# Redesigning an antibody against a DUF3168 protein

The target is a DUF3168 domain-containing protein from Enterobacteriaceae: MHADFYSLITSLIDIPLYPDFVPESATLPAASYLLVSAPEERTLDDNADLQTEGWQIRISGTTRAEANTLADQLRTGLRGAKSAVYQRIVIDSRTDESRTPGLNVAAVRIDITATLRTVS

The starting antibody Fv, with its heavy (H:) and light (L:) chains each numbered sequentially: VH: EVQLVESGGGLVQPGGSLRLSCEASEINVGDWTMNWVRQAPGKGLEWVSIIHGDGDTNYADSVKGRFTISRDNSKNTMYLQMNSLRAEDTAVYYCARQGRYYSFNFWGQGTLVTVSS VL: QSVLTQPPSVSAAPGQKVTISCSGSSSLMEYNDVSWYQQLPGTAPKLLIYDDDKRSSGIPDRFSGSKSGTSATLGITGLQTGDEADYYCGTFDELLFRSVFGGGTKLTVL

In silico complex, binder last:
Amino acid sequence: MHADFYSLITSLIDIPLYPDFVPESATLPAASYLLVSAPEERTLDDNADLQTEGWQIRISGTTRAEANTLADQLRTGLRGAKSAVYQRIVIDSRTDESRTPGLNVAAVRIDITATLRTVS
Amino acid sequence: EVQLVESGGGLVQPGGSLRLSCEASEINVGDWTMNWVRQAPGKGLEWVSIIHGDGDTNYADSVKGRFTISRDNSKNTMYLQMNSLRAEDTAVYYCARQGRYYSFNFWGQGTLVTVSS
Amino acid sequence: QSVLTQPPSVSAAPGQKVTISCSGSSSLMEYNDVSWYQQLPGTAPKLLIYDDDKRSSGIPDRFSGSKSGTSATLGITGLQTGDEADYYCGTFDELLFRSVFGGGTKLTVL
Repeated sequence: MHADFYSLITSLIDIPLYPDFVPESATLPAASYLLVSAPEERTLDDNADLQTEGWQIRISGTTRAEANTLADQLRTGLRGAKSAVYQRIVIDSRTDESRTPGLNVAAVRIDITATLRTVS
Repeated sequence: EVQLVESGGGLVQPGGSLRLSCEASEINVGDWTMNWVRQAPGKGLEWVSIIHGDGDTNYADSVKGRFTISRDNSKNTMYLQMNSLRAEDTAVYYCARQGRYYSFNFWGQGTLVTVSS
Repeated sequence: QSVLTQPPSVSAAPGQKVTISCSGSSSLMEYNDVSWYQQLPGTAPKLLIYDDDKRSSGIPDRFSGSKSGTSATLGITGLQTGDEADYYCGTFDELLFRSVFGGGTKLTVL
């Protein structure tokens, strides 16, 4: 689950990807990924081979332009992606996050819904 | 520019062990998906093993149970521990960084492992 | 045996065009991107093409890639003697969580 998502995201952007948050020691640009929901579908008994996951990806850059470029690259890659694991990937939203004063960090958050087929 | 340098190859008898090293420059090896790929003399490329930045690993069936991929981030080095070596493991071993679309965009120059009596 | 099949050799004269095929199962080829590598004699492989048809940085446009169905193709136009090398296709199998390579194609420039 985490390994499959990690593999997909790192295949689309060429920056370090960390679980949960980008560490303060990390060299920018970098990104983080977080599973924010894995709700059981109402119809799982009727369609037990599909699951839906909610993910947040946070891209941190040293400039707003750098973060935006990487976010656009990721969004373009996700829209064009084919995957044997993920049947459907939807970008739910993009949010430019406020720059942290005193730190030279600009961030973009991308919220994603991913549907995968569980194979027995 | 990213550079990958393999070392630790050499001559070993069947049943022996070697540990290969891949030292990286310009990148932190623990941040990237890294692979070992080998090439027997006069033969094609054969994928051997992968390690993700998050620590997940996998192996070719021909080496499972005998080879272990690992890394030491404090030394910026990836390793391949090779045990129970066989003649068919004779090859040049490359380390490679995986980039966009699962491509191998940086390669080392390789280190030769010879398994012979 | 290789799960990706390439012809063992191809040849053509300087200035001509050559194509190199790479085929695999529908489950592998339909869902996974193909990359192409050049290995000049005595050197490490070099990435030519990724994502089926995108050239790696610094690769001239006489190298091209395409994929249709279960077959991917590397095309080389304006052949030069320096193109004489071994060429490999590769892909990542998401279901088995592993990379695979074709058996390689030796290009001879006559």

All structures and binding changes here are computed predictions, not lab measurements.

Round 1. What is H:D56T likely to do to binding? H:D56, in CDR-H2, only grazes A3 in a target helix (residues without a prefix are the target's). Result: Likely enhance it. Threonine rests against A3, probably because its methyl group suits a small nonpolar neighbour better than a carboxylate does. The change is kept.

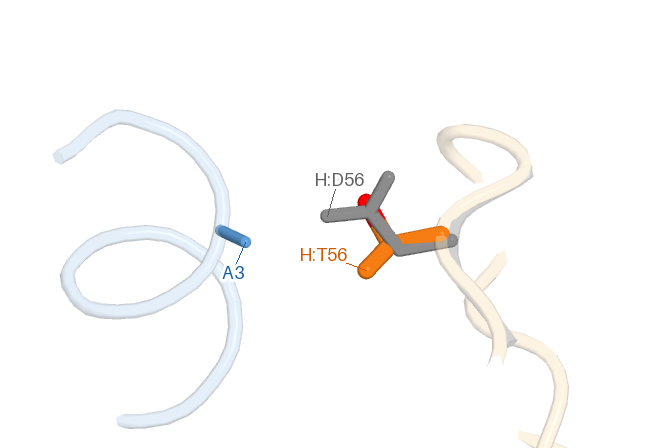
H:D56T beside A3, with the old side chain in gray, the new one in orange and target residues in blue. These views use one predicted model apiece and draw its polar contacts as dashes; the discussion ignores those that don't recur across predictions.

Round 2. Would L:F97H hurt the antibody's grip on the target? L:F97, in CDR-L3, brushes A3, D4 and S7 on the same helix. Result: Yes, it is predicted to weaken binding relative to the best design so far. Histidine settles against A3, but H:H52 loses its contact with S7, which may outweigh the gain. Phenylalanine stays.

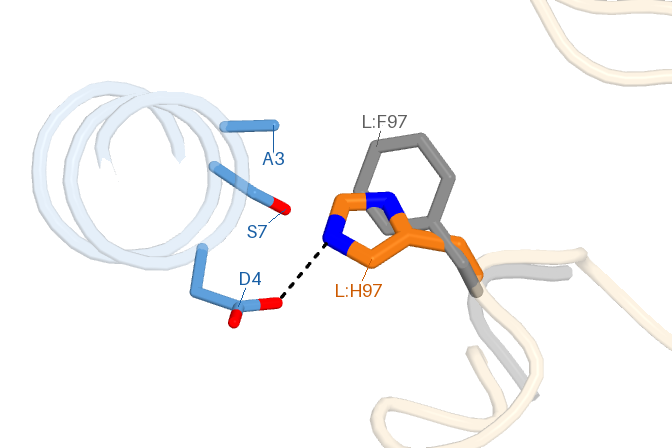
L:F97H with the target's A3, D4 and S7.

Round 3. Does L:E94Q reduce binding? L:E94, in CDR-L3, lies against S83 in a target loop and hydrogen bonds to it and to the backbone of A84. Result: No, predicted binding holds about level. Glutamine keeps both bonds and adds one to the K82 backbone, while L:Y31 picks up R117. The site seems to need hydrogen bonding more than charge, but the extra contacts bring no clear gain and the change is not kept.

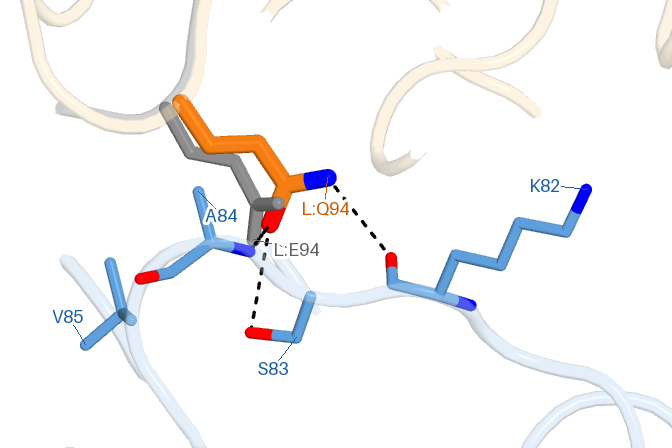
L:E94Q with the target's K82, S83, A84 and V85.

Round 4. What are H:Y102D, L:Y31M and L:F97N likely to do together? H:Y102, in CDR-H3, lies across S7 and S11. L:Y31, in CDR-L1, covers S83 and A84, and L:F97 skims A3, D4 and S7. Result: Likely diminish binding greatly. The variant cannot be placed reliably on the target, so there are no new contacts to read. Removing three aromatic rings may strip away too much surface, though no single change can be blamed. None is kept.

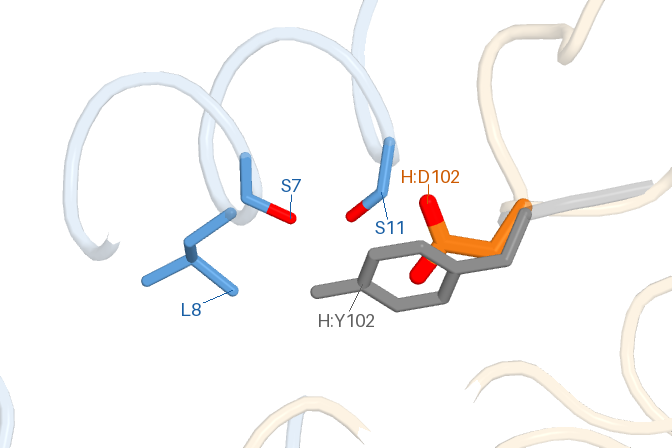
H:Y102D near S7, L8 and S11, with the variant overlaid on the earlier design's pose.

Round 5. Would combining H:R100K, H:N105D and L:Y31L hurt the grip? In CDR-H3, H:R100 contacts D14 and Q73, and H:N105 just reaches D14. L:Y31 sits on S83 and A84. Result: Yes, binding is predicted to be far weaker. How this variant docks is uncertain. A new negative charge near D14 could be unfavourable, as could losing the ring at L:31, but this round cannot separate the effects. All three are dropped.

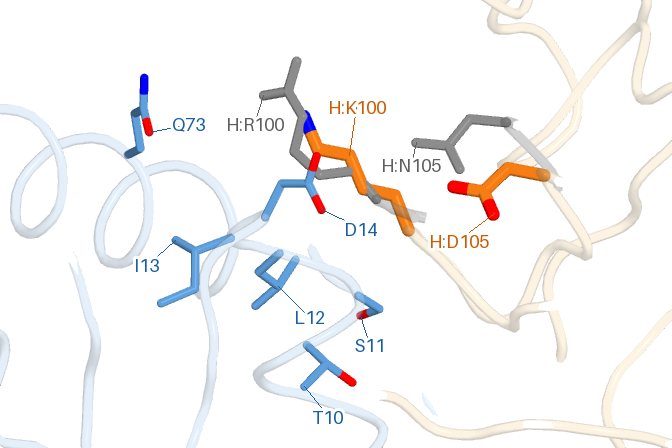
H:R100K and H:N105D with the target stretch from T10 to D14, and Q73.

Round 6. Does L:E94M reduce binding? The glutamate it replaces hydrogen bonds to S83 and the A84 backbone. Result: Yes, it sharply reduces predicted binding. Methionine makes neither bond and lies against D4, L8, V85 and Y86 instead. Since glutamine was tolerated, the likely problem is the loss of a polar tip to hold this loop. Glutamate stays.

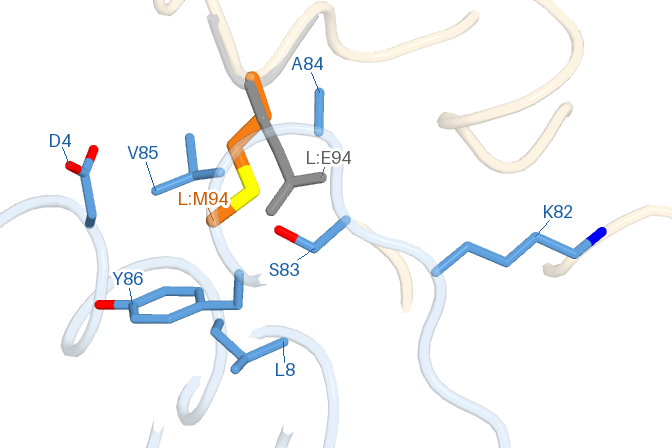
L:E94M with the target's D4, L8 and K82 through Y86.

Round 7. What are H:G99K, L:E30T and L:F97L likely to do to binding? All three original residues make only glancing contact: H:G99 with T10, S11 and D14, L:E30 with K82, and L:F97 with A3, D4 and S7. Result: Likely diminish it severely. No dependable bound arrangement emerges. Lysine may not fit where glycine sat so close to the target, but that is a guess with three changes made at once. The set is discarded.

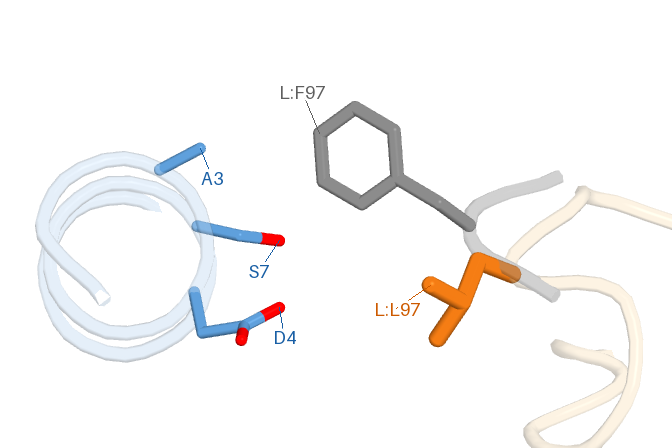
L:F97L near A3, D4 and S7, with the variant overlaid on the earlier design's pose.

Round 8. Would L:F97G hurt the grip? This removes the ring that lightly touches A3, D4 and S7. Result: Yes, it is expected to weaken binding. Glycine forms a backbone hydrogen bond with M1, and L:E94 forms one with A3, while H:D31 gains contact with Y18. However, H:H52 loses S7, H:T56 loses A3, and H:D54 ends up near the like-charged D4. These scattered effects suggest that the interface shifts without a side chain filling this space. The change is not kept.

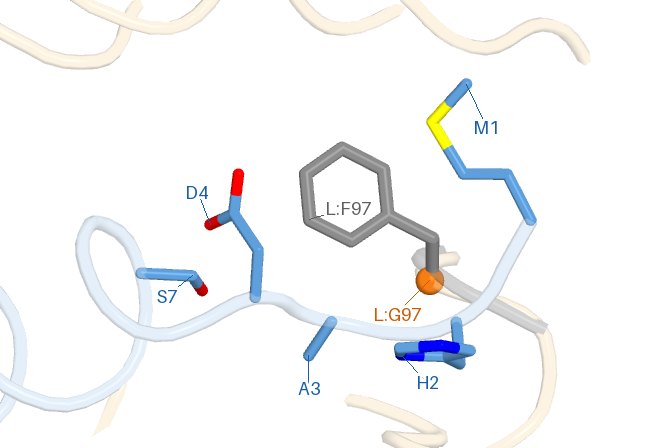
L:F97G with the target's M1, H2, A3, D4 and S7.

Round 9. Does H:H52M reduce binding? H:H52, in CDR-H2, rests on Y6 and S7. Result: No, it increases predicted binding. Methionine keeps both contacts and also reaches A3, while L:F97 closes onto S7 and L:Y31 gains R117. A flexible, nonpolar side chain probably follows this helix face better than a rigid, polar ring. H:H52M joins H:D56T in the best design so far.

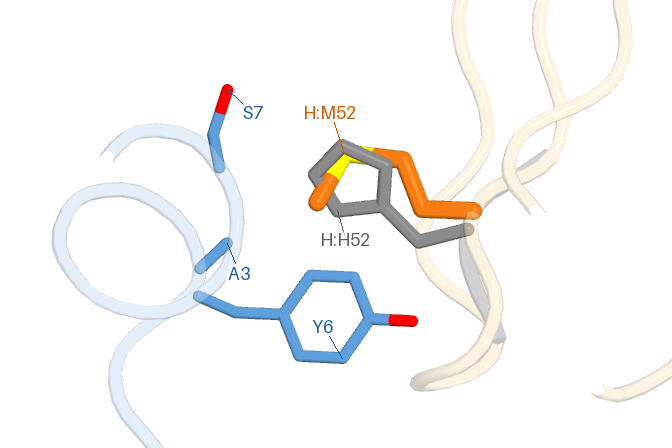
H:H52M with the target's A3, Y6 and S7.

Round 10. What are H:R100G, H:N105F and L:F97I likely to do to binding? H:R100 lies against D14 and Q73, H:N105 grazes D14, and L:F97 now leans on S7. Result: Likely diminish it greatly. The model cannot settle on a bound position. Removing a positive side chain and adding a bulky nonpolar one may both sit badly with the acidic D14, although the share of each change is unknown. None carries forward.

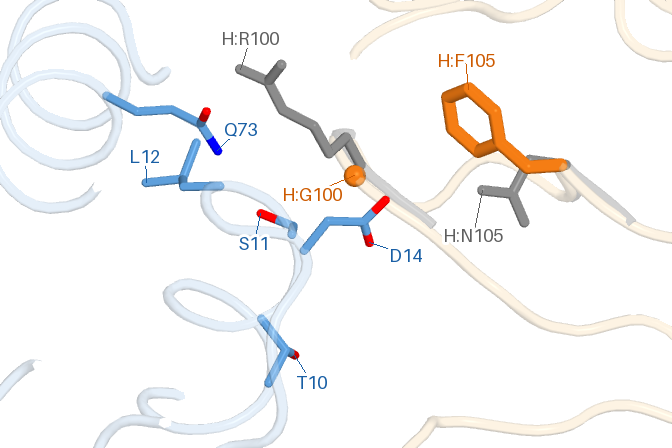
H:R100G and H:N105F near T10, S11, L12, D14 and Q73, with the variant overlaid on the earlier design's pose.

Round 11. Would H:T57I, L:F92Y and L:F97H together hurt the grip? H:T57, in CDR-H2, has no consistent target contact. In CDR-L3, L:F92 brushes S7 and L:F97 rests on it. Result: No, they are predicted to improve it. H:I57 still makes no lasting contact and L:Y92 still only brushes S7, but L:H97 lies against D4 and hydrogen bonds to it. That bond is a plausible contributor, yet the same histidine fared worse in round 2, without H:M52 or these two companions. Its effect may depend on its surroundings, and the credit belongs to the set. All three are kept.

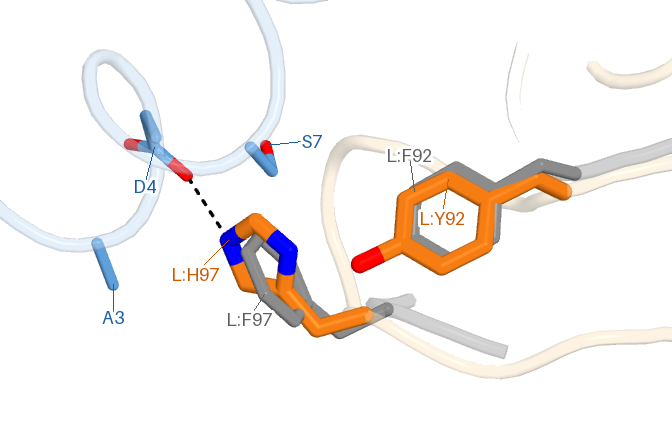
L:F97H and L:F92Y with the target's A3, D4 and S7.

Round 12. Does H:Y102L reduce binding? The tyrosine spans S7 and S11, one helical turn apart. Result: Yes, predicted binding falls steeply. Leucine holds on to S11 but not S7, and L:Y31 loses R117. A shorter, branched side chain apparently cannot cover the helix as the flat ring does. Tyrosine stays.

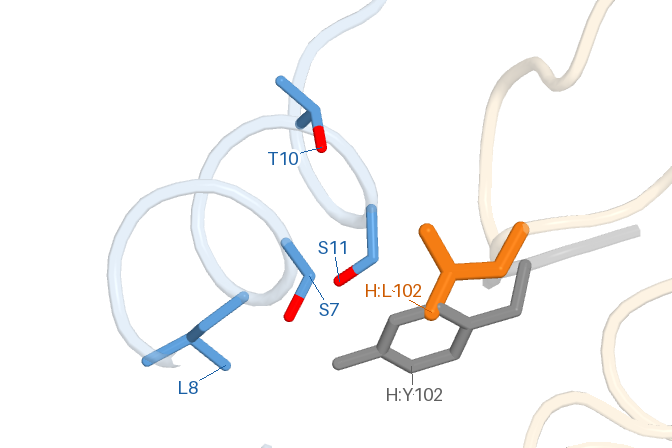
H:Y102L with the target's S7, L8, T10 and S11.

Round 13. What is L:Y31F likely to do to binding? L:Y31 now contacts S83, A84 and R117. Result: Likely little or nothing. Phenylalanine meets the same residues, which suggests that the ring does the work and the hydroxyl adds little. The best design so far keeps its tyrosine.

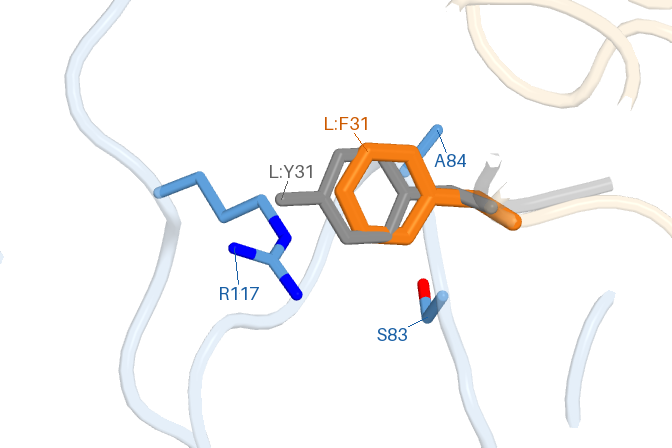
L:Y31F with the target's S83, A84 and R117.

Round 14. Would H:R100K alone hurt the grip? In the current design, the arginine lies against D14. Result: No, predicted binding should hold about steady. Lysine keeps that contact, so either long, positive side chain seems to serve. This also hints that the loss in round 5 involved the other changes, although the background design differed. Arginine is retained.

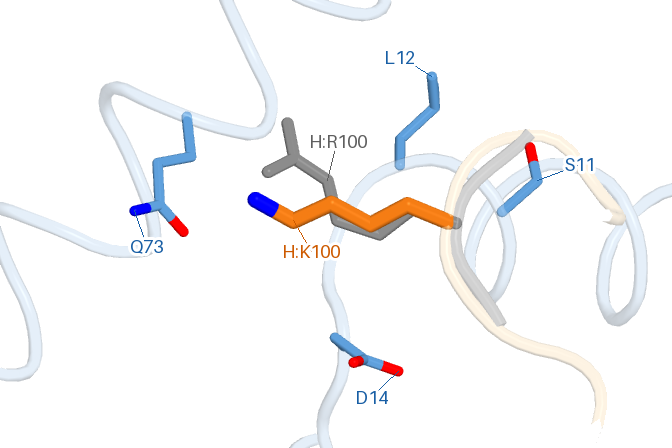
H:R100K with the target's S11, L12, D14 and Q73.

Round 15. Does H:Y102S reduce binding? This swaps the ring lying on S7 and S11 for a small polar side chain. Result: Yes, it reduces predicted binding. Serine only skims S11, while L:Y92 gains contact with S7. As with leucine, the likely cost is that H:102 no longer bridges the two serines. L:Y92 may partly compensate, but the contacts do not fully explain why leucine fares worse. The change is dropped.

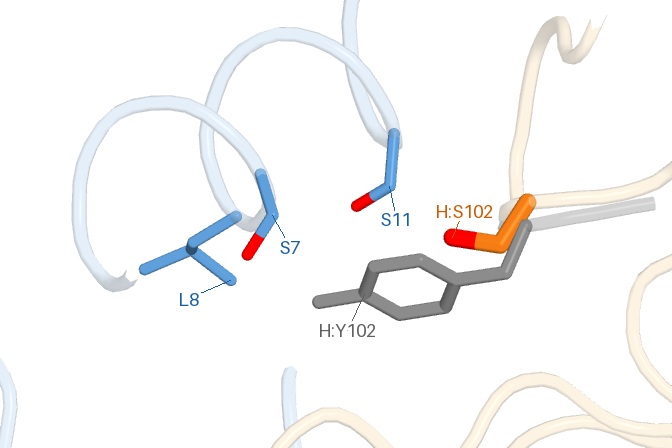
H:Y102S with the target's S7, L8 and S11.

Round 16. What are H:G53Y, L:Y31F and L:L95F likely to do to binding? The backbone of H:G53, in CDR-H2, hydrogen bonds to Y6. L:Y31 touches S83, A84 and R117, and L:L95, in CDR-L3, sits on A84. Result: Likely diminish it greatly. The variant has no trustworthy docked position. L:Y31F was about neutral alone, so suspicion falls on the other two, either of which could crowd a close contact with its new ring. The set is not kept.

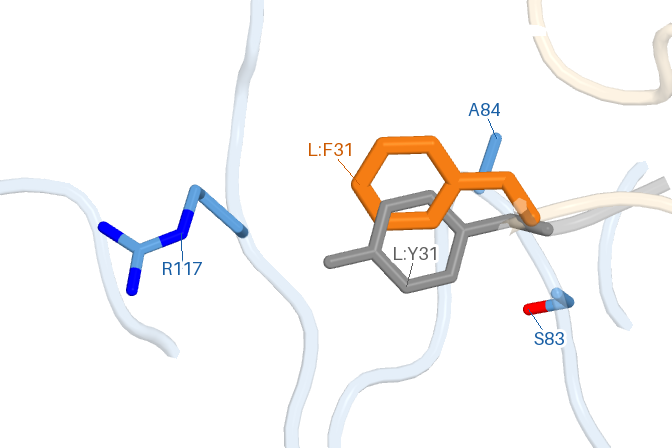
L:Y31F with the target's S83, A84 and R117.

Round 17. Would L:E94Q hurt the grip in the current design? The glutamate still hydrogen bonds to S83 and the A84 backbone. Result: No, binding is expected to stay about the same. Glutamine bonds to the backbones of K82 and A84 and rests against S83 and A84, this time without a hydrogen bond to S83. Again, a neutral polar tip appears to hold the loop about as well as a charged one. Glutamate stays.

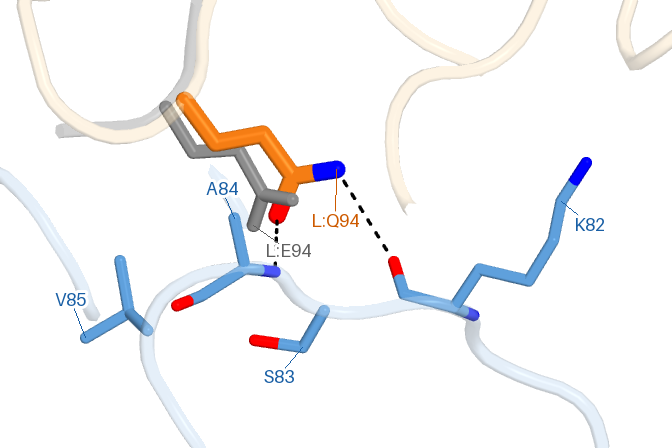
L:E94Q with the target's K82, S83, A84 and V85.

The best design overall comes from round 11 and carries H:H52M, H:D56T, H:T57I, L:F92Y and L:F97H. It is predicted to bind far better than the start, with a confidently modelled interface.

Its sequence is: VH: EVQLVESGGGLVQPGGSLRLSCEASEINVGDWTMNWVRQAPGKGLEWVSIIMGDGTINYADSVKGRFTISRDNSKNTMYLQMNSLRAEDTAVYYCARQGRYYSFNFWGQGTLVTVSS VL: QSVLTQPPSVSAAPGQKVTISCSGSSSLMEYNDVSWYQQLPGTAPKLLIYDDDKRSSGIPDRFSGSKSGTSATLGITGLQTGDEADYYCGTYDELLHRSVFGGGTKLTVL

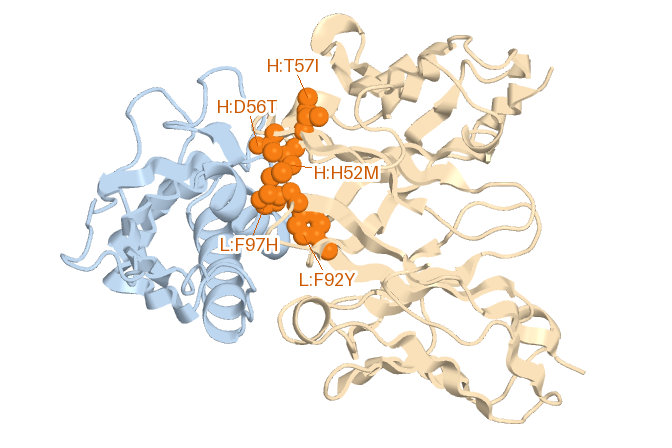
The final complex, with the target in pale blue, the antibody in pale orange and side chains that differ from the start as orange spheres.

So what does this target want from a binder? Along the helix from A3 to L12, the predictions favor close, fairly nonpolar contact: methionine at H:52 across A3, Y6 and S7, threonine at H:56 against A3, and tyrosine at H:102 spanning S7 and S11. Histidine at L:97 supplies a hydrogen bond to D4, but is favored only in the company of H:M52, H:I57 and L:Y92. Backbone hydrogen bonds from H:G53 to Y6 and from H:Y101 to S11 complete this patch.

Around D14, the modelled interface has positive side chains: H:R97 forms a salt bridge, and either arginine or lysine serves at H:100. Nearby, H:W32 covers D14 through P16 and H:D31 hydrogen bonds to Y18, though neither they nor H:R97 were varied. At the loop around S83 and A84, the predictions favor glutamate or glutamine at L:94 and accept tyrosine or phenylalanine at L:31, with L:L95 resting on A84.

They disfavor smaller side chains at H:102, methionine at L:94 and glycine at L:97. On evidence from combined changes only, they also suggest caution with bulk at H:53, H:99 and L:95, and with acidic or large nonpolar residues beside D14.